The target here is a DUF6881 domain-containing protein from Streptomyces, and the binder is a nanobody.

Target sequence: MTNFAPADSRDRRYWKVSWHHRFVEEPITLYSELGEDGCEVRRVEEFRDGTAGWADGRGHSARTFLAEVPFGDLAEVAAQEEFTPFLIGRREFEAVWERARRGAPRVG

Starting nanobody: QVQLQESGGGLVQAGGSLRLTCALSERFNNIRAVGWFRQPPGKEREFVASLLLILYVKHYTDSVKGRFTISRDNAENTLYLQMNSLKTEDTAVYYCAASLSRNARDADDIDYWGQGTQVTVSS

Computed backbone of the complex, before any changes:
């Protein structure tokens, strides 16, 4: 459906995605704040060792960066067996964001 | 060691479809991104499509958006490029590519290349 009038640009979606993999250095949980167009505006990555990384449009911690392209459909991510995605609320995202910002220094 | 082997190229009329397949010799061990590049006759190799394993994020060069779809089958260690509505300008050698980083959009970030498969689109 090509109905084109966007909702209020201040409406945000929040994803929590568990990523099931055997990599040592990749995150196991990703939290994303998405704008209406699917562009990621903030990200938190939680790693297997218990550390976290963060990114927004103004900066980032080590090894965590915003996506360079808009996110696709949650259903397509859910179809991949290595991902378990959830929609979450702003309150949960903000709590995770604040913890990551306190725990990981800005590097760029 | 990751080895990439393309197949599915060939000769097709404009408006037709082809599906390229890339078999990897092992599971995507330490690979973070995969993609397709192409080299048209007399031109440099150029980006076509990428798939980041993190969050299954897809990106396409503008000229193929809406016509090409990148996907993978993790159980088969296989990457696909579905090419629909082919145009003569799509004629090229197509290369499968894999990266140890989260970037498969820049050739300089590619760690492993396939041998290439010829796609020829006739008018």
């Amino acid at each position: 459906m090509t109905n084109f009038a966007p909702a209020d640009s201040r409406d945000r979606r929040y994803w929590k995605v568990s990523w099931h993999h055997r990599f040592v250095e990749e995150p196991i949980t990703l939290y994303s704040e998405l704008g209406e167009d699917g562009c990621e505006v903030r990200r938190v990555e939680e790693f297997r060792d218990g550390t976290a990384g963060w990114a927004d449009g103004r900066g980032h911690s080590a090894r965590t960066f915003l996506a360079e392209v808009p996110f696709g459909d949650l259903a397509e991510v859910a179809a991949q067996e290595e991902f378990t995605p959830f929609l979450i609320g702003r309150r949960e995202f903000e709590a995770v964001w604040e913890r990551a910002r306190r725990g990981a220094p800005r590097v760029g | 060691q990751v080895q990439l082997q393309e197949s599915g190229g060939g000769l097709v009329q404009a408006g037709g479809s082809l599906r390229l397949t890339c078999a990897l010799s092992e599971r995507f061990n330490n690979i973070r991104a995969v993609g397709w590049f192409r080299q048209p006759p007399g031109k440099e190799r150029e980006f076509v499509a990428s798939l980041l394993l993190i969050l299954y994020v897809k990106h396409y060069t503008d000229s193929v958006k809406g016509r090409f779809t990148i996907s993978r089958d993790n159980a088969e260690n296989t990457l696909y490029l579905q090419m629909n509505s082919l145009k003569t300008e799509d004629t090229a050698v197509y290369y499968c590519a894999a990266s140890l980083s989260r970037n498969a959009r820049d050739a300089d970030d590619i760690d492993y290349w396939g041998q290439g498969t010829q796609v020829t689109v006739s008018s």

Nobody has made or tested any of these binders: the structures are computed models, and every statement about binding is a prediction.

The first variant carried I54Y/H59I, two replacements in CDR2 (residues are simply counted along each chain, not by an antibody scheme). In the starting design, the binder's I54 only grazed the target's F83, and H59 had no steady contact. With I54Y/H59I, the association of this binder with the target was predicted to deteriorate, so the starting design remained the baseline. Y54 did pack against F71 and V77 and hydrogen-bond to Q80, while I59 sat against E82 and F83. The nanobody had also settled into a different pose, and the new contacts don't explain the loss.

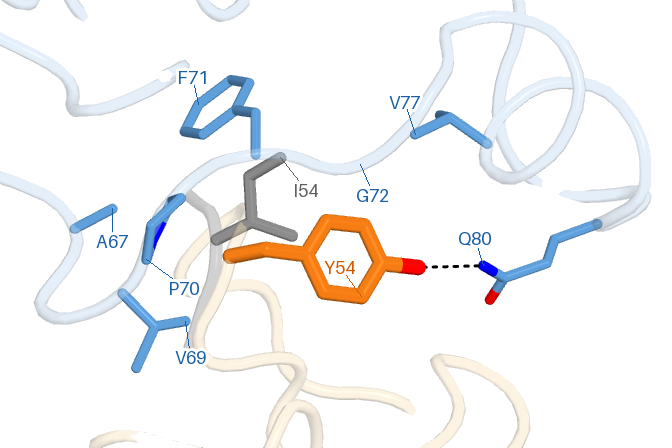
I54Y with the old binder laid onto the new pose: old side chain gray, new one orange, and target residues, including F71, V77 and Q80, blue. Dashes in these pictures mark polar contacts in a single prediction; the text goes by what most predictions agree on, which may be fewer bonds.

Next came Y56K, also in CDR2. Y56 had no steady contact with the target in the baseline. Comment attached to Y56K: predicted to hurt binding badly, and it was not kept. The model gave no trustworthy placement for the variant, so K56 has no contacts worth reading, and the cause stays open.

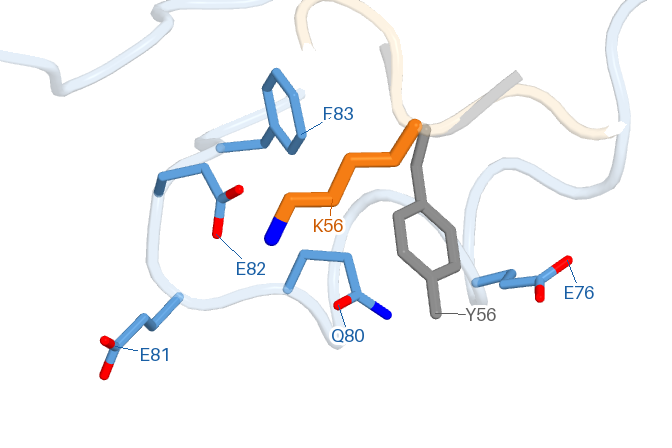
Y56K laid onto the earlier design's pose, with target residues E76, Q80, E81, E82 and F83.

The third variant combined I31H in CDR1 with V57I in CDR2. Neither I31 nor V57 had been in steady contact with the target. With I31H/V57I in place, predicted binding rose, and this variant became the new baseline. I57 now packed on F71, H31 lightly touched F23, and the binder's L53 also reached F23 as the pose shifted. Isoleucine is a little larger than valine and just as greasy, which probably suits a phenylalanine neighbor, but the two replacements were never separated, so neither can claim the gain.

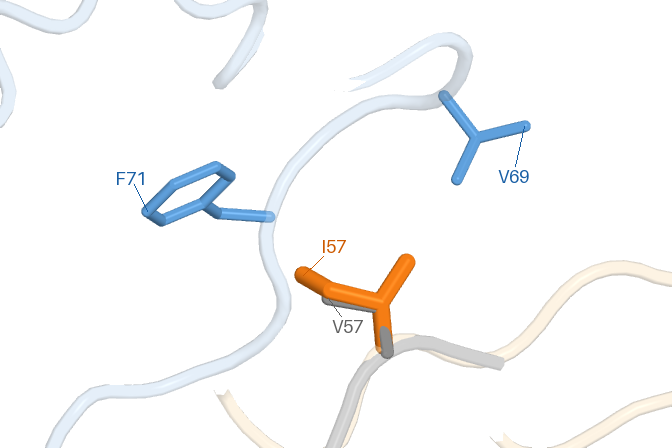
V57I beside target residues V69 and F71.

L55E followed, in the middle of CDR2. By now the binder's L55 packed on V17, L30 and F71, a thoroughly hydrophobic set of neighbors. Of the two, the baseline and the L55E variant, the predicted better binder of the target was the variant, and it was carried forward. E55 formed a salt bridge with the target's R43, kept its packing on F71, and shared a backbone-to-backbone hydrogen bond with G72. Pairing opposite charges likely made up for the lost greasy contact. The pose shifted too, and K58 gave up a salt bridge with E76, so the gain had a price.

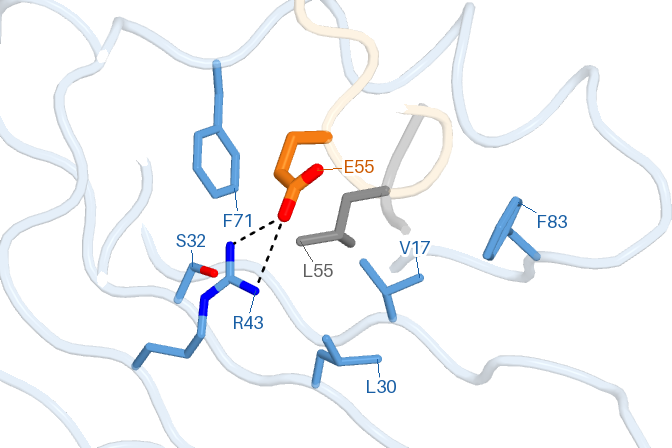
L55E among target residues V17, L30, S32, R43, F71 and F83.

Y56R returned to position 56, where Y56 now packed on E76 and Q80 in the baseline. With Y56R, the association of this binder with the target was predicted to deteriorate sharply, so Y56 stayed. Again there was no reliable modelled placement. Opposite charge near E76 might have looked attractive on paper, but it evidently wasn't enough in the model.

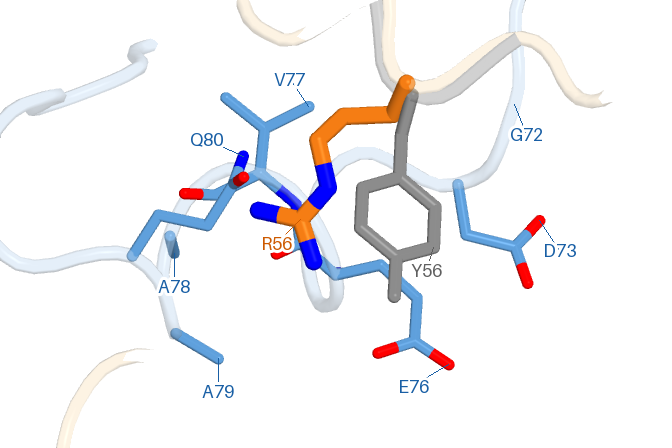
Y56R laid onto the earlier design's pose, with target residues including G72, E76, V77 and Q80.

Y56M tried an uncharged, flexible side chain at the same spot, against the same Y56 contacts with E76 and Q80. Comment attached to Y56M: predicted to hurt binding, so the baseline stood. M56 packed on G72, E76 and V77 but lost Q80. Methionine can fill space, but it lacks tyrosine's aromatic ring and hydroxyl, which may be what this partly polar surface was using.

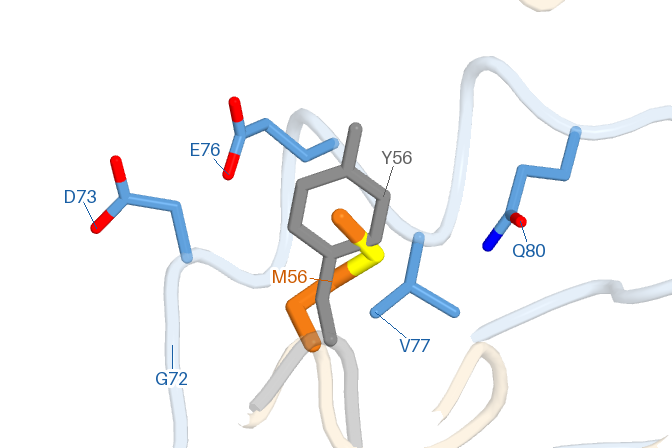
Y56M beside target residues G72, D73, E76, V77 and Q80.

R32Y moved to CDR1. The baseline's R32 packed on W19 and P27 and made salt bridges with E26 and E45, though it also sat near the like-charged R43. With R32Y in place, predicted binding fell a long way, and R32 was retained. Y32 still packed on W19 and E26 and hydrogen-bonded to E26, but a neutral side chain cannot form salt bridges, which is the likely reason for the drop. The binder's R102 also lost its contacts with F65.

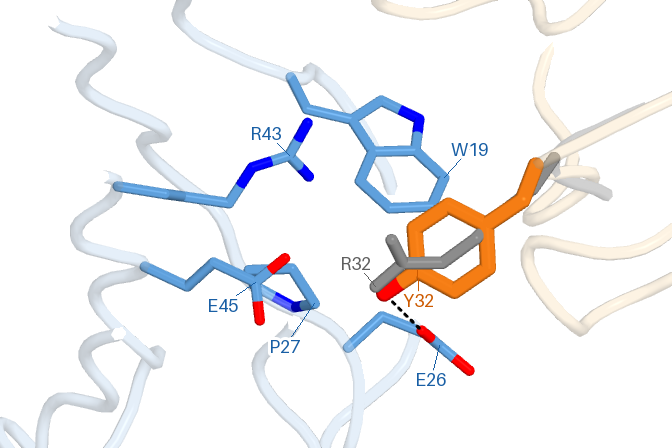
R32Y beside target residues W19, E26, P27, R43 and E45.

N30M was a neighboring CDR1 replacement. N30 packed on the target's F23. Of the two, the baseline and the N30M variant, the predicted better binder of the target was the variant, which became the new baseline. Oddly, M30 itself touched F23 only lightly. The visible gains were elsewhere: R27 packed on E82, F28 on H20, and I54 on V17. Any benefit therefore looks indirect, and the contacts don't show how methionine brought it about.

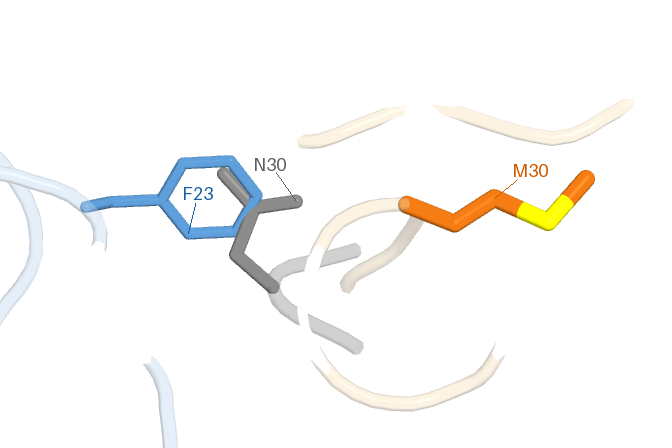
N30M with the old binder laid onto the new pose, beside target residue F23.

R27E reversed a charge in CDR1. R27 packed on E81 and E82 and formed a salt bridge with E81. With R27E, the association of this binder with the target was predicted to deteriorate, and the baseline was unchanged. E27 had no steady contact, and the adjacent F28 lost its packing on H20, E81 and E82. A negative side chain facing two glutamates would be expected to be repelled.

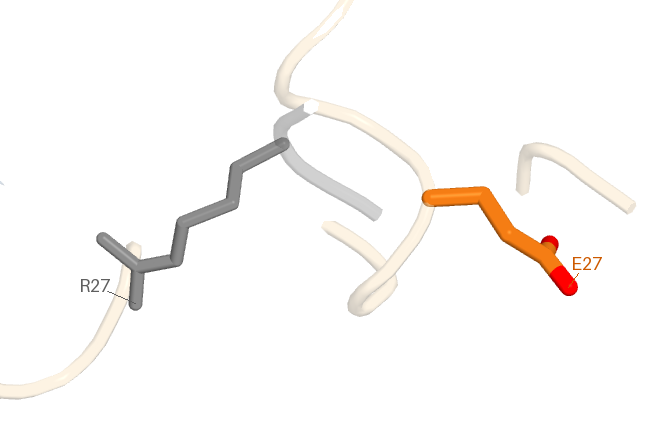
R27E with the old binder laid onto the new pose; no target residue is close enough to be drawn.

R32F revisited position 32, where the baseline arginine packed on W19 and bridged to E26 and E45. Comment attached to R32F: predicted to hurt binding severely, so R32 stayed. F32 kept no steady contact at all. The binder's R102 picked up a salt bridge with E45, but that didn't rescue the variant. As with tyrosine, the missing positive charge is the probable culprit.

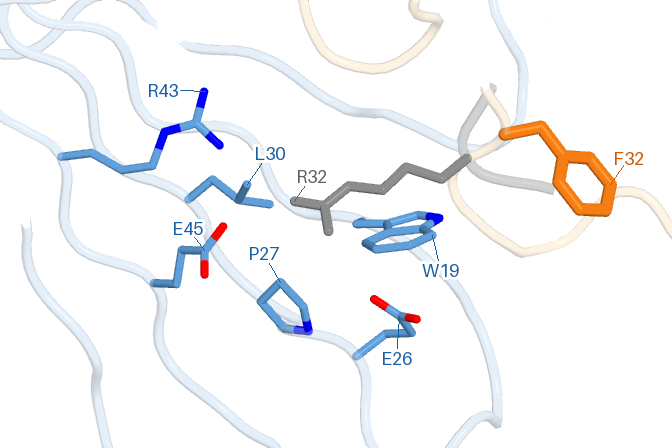
R32F among target residues W19, E26, P27, L30, R43 and E45.

E55F put a large aromatic where E55 had its salt bridge with R43, its packing on F71, and its backbone hydrogen bond with G72. With E55F in place, predicted binding fell steeply, and E55 was kept. This is instructive, because F55 packed on W15, V17, L30, R43 and F71 and preserved the backbone bond, so it had plenty of contact. What it could not do was pair with R43's charge, which probably mattered more. R27 also lost its hold on E81 and E82.

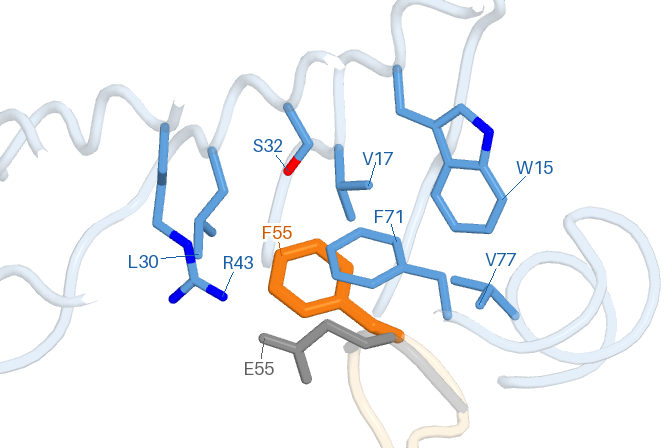
E55F among target residues including W15, V17, L30, R43 and F71.

R102L tested CDR3. R102 packed on F65 and used its side chain to hydrogen-bond to the backbone of F65 and L66, despite lying near the like-charged R43. Of the two, the baseline and the R102L variant, the predicted better binder of the target was the baseline, by a wide margin. L102 had no steady contact, and R32 lost its salt bridge with E26. Leucine's side chain cannot hydrogen-bond, so removing the crowding near R43 apparently didn't repay the loss.

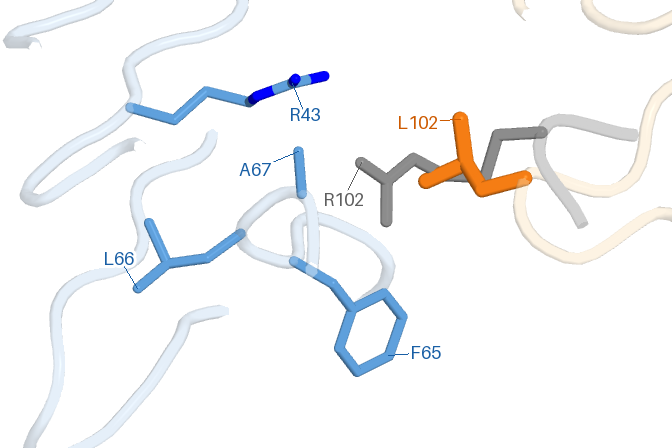
R102L beside target residues R43, F65, L66 and A67.

R105F, also in CDR3, replaced an arginine that formed a salt bridge with the target's E68. With R105F, the association of this binder with the target was predicted to deteriorate, and the baseline carried on. F105 made no steady contact, and L53, I54 and L100 each lost one as well. Losing a charge pair with nothing in return is a reasonable explanation.

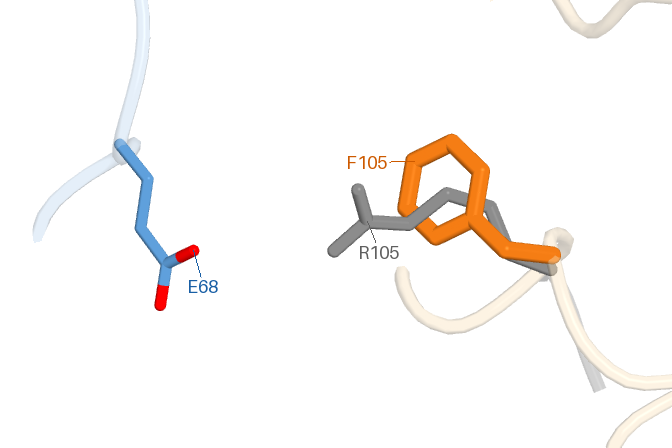
R105F beside target residue E68.

M30F/Y56Q changed CDR1 and CDR2 together. M30 only grazed F23, while Y56 packed on E76 and Q80. Comment attached to M30F/Y56Q: predicted to hurt binding, so neither replacement was kept. F30 made only light contact with W19, F23 and E82. Q56 packed on G72 and E76 and gained a backbone-to-backbone hydrogen bond with G72, but lost Q80. R32's salt bridge with E26 also went. The pair can't be untangled from this variant alone.

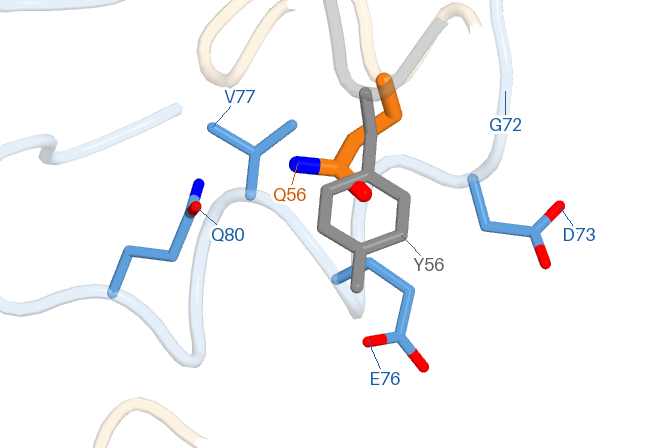
Y56Q beside target residues G72, D73, E76, V77 and Q80.

R27W put a bulky aromatic in place of the arginine that packed on E81 and E82 and bridged to E81. With R27W in place, predicted binding fell, and the baseline held its position. W27 formed a hydrogen bond to E82, but F28 again lost H20, E81 and E82. One neutral hydrogen bond was probably a poor substitute for a salt bridge.

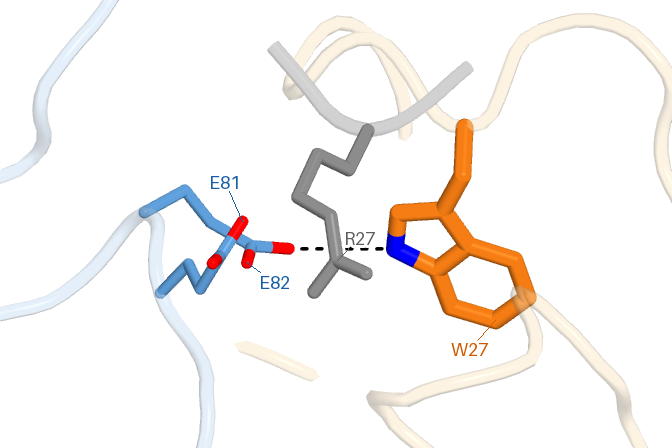
R27W beside target residues E81 and E82.

Y56P/I57Y altered two adjoining CDR2 residues: Y56, packed on E76 and Q80, and I57, packed on V69, P70 and F71. Of the two, the baseline and the Y56P/I57Y variant, the predicted better binder of the target was the baseline, by far. The variant had no dependable modelled placement. Proline restricts the backbone, which may have disturbed the loop, but the tyrosine could equally be to blame.

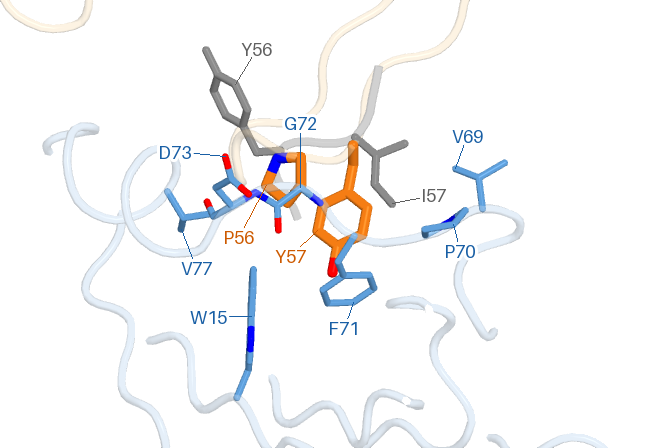
Y56P/I57Y laid onto the earlier design's pose, with target residues including V69, P70, F71 and G72.

R27Q kept a polar side chain at position 27 but dropped the charge that had paired with E81. With R27Q, the association of this binder with the target was predicted to deteriorate, so R27 stayed. Q27 had no steady contact, and F28 lost the same three partners as before. N29 and M30 gained packing on E82 and F23, evidently not enough to compensate. Polarity without positive charge seems insufficient here.

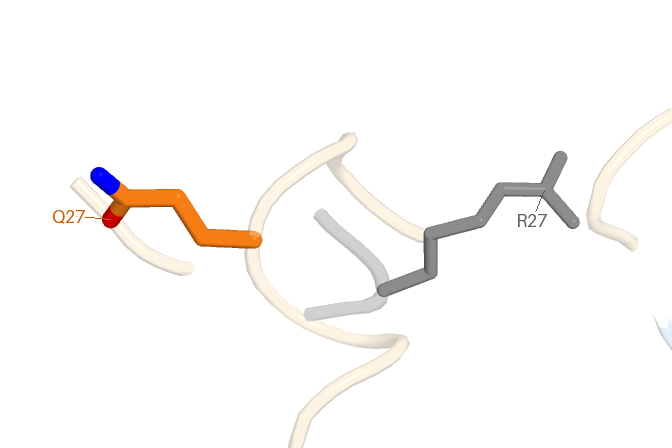
R27Q with the old binder laid onto the new pose; no target residue is close enough to be drawn.

E55H swapped the glutamate bonded to R43 and G72 for histidine. Comment attached to E55H: predicted to hurt binding, and the baseline was left alone. H55 packed on W15 and F71 and kept the backbone hydrogen bond with G72, but the salt bridge with R43 was gone. Histidine carries no negative charge to offer that arginine, the likely weakness.

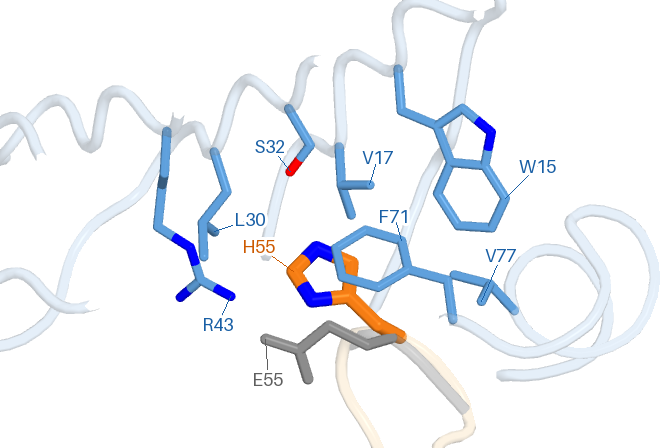
E55H among target residues including W15, V17, L30, R43 and F71.

I54G stripped the side chain from a residue that, in the baseline, packed on V17, W19, L30 and F83. With I54G in place, predicted binding dropped heavily, and I54 was kept. No reliable placement came out of the model. Glycine has no side chain to cover those hydrophobic residues, which probably accounts for much of the loss.

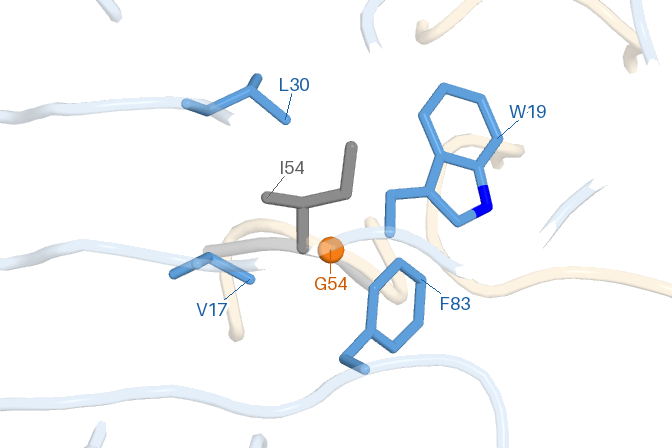
I54G laid onto the earlier design's pose, with target residues V17, W19, L30 and F83.

The overall best was therefore the N30M variant, carrying I31H, V57I, L55E and N30M together, and predicted to bind far better than the starting design.

Final sequence: QVQLQESGGGLVQAGGSLRLTCALSERFNMHRAVGWFRQPPGKEREFVASLLLIEYIKHYTDSVKGRFTISRDNAENTLYLQMNSLKTEDTAVYYCAASLSRNARDADDIDYWGQGTQVTVSS

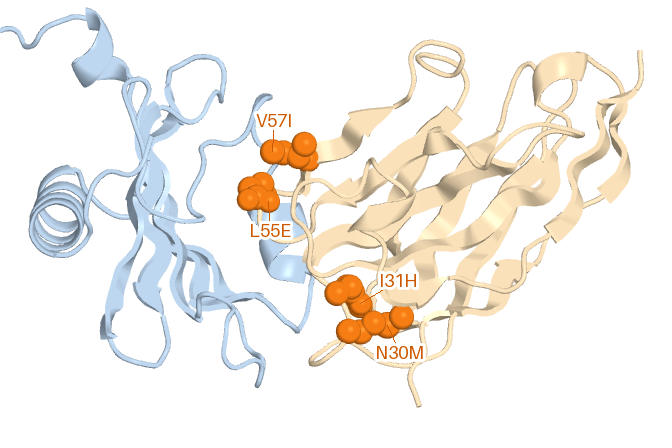
The whole final complex, with the target pale blue, the binder pale orange, and the side chains that differ from the start as orange spheres.

So what does this target want from a binder? The predictions favor matching its charges first. Keep arginine at 27 for E81 and at 32 for E26 and E45: every replacement tried there lost ground, whether acidic, polar or aromatic at 27, or aromatic at 32. Keep a negative side chain at 55 to meet R43, since leucine, phenylalanine and histidine all ranked below glutamate, even with good packing. In CDR3, arginine suits 102, where it reaches the backbone of F65 and L66, and 105, where it meets E68, though each was tested only once.

Between those charges, the predictions favor a greasy side chain at 54 against V17, W19, L30 and F83. Glycine looked very poor there, while tyrosine was tried only alongside H59I, and in a different pose. Isoleucine at 57 fits V69, P70 and F71, but its changes always came with others. Tyrosine at 56 outranked every alternative, with lysine and arginine faring especially badly; the glutamine and proline results were mixed with second replacements. Methionine at 30 was favored over asparagine for reasons the contacts leave unclear. Above all, avoid trading a salt bridge for extra hydrophobic contact: in these models, that exchange never paid.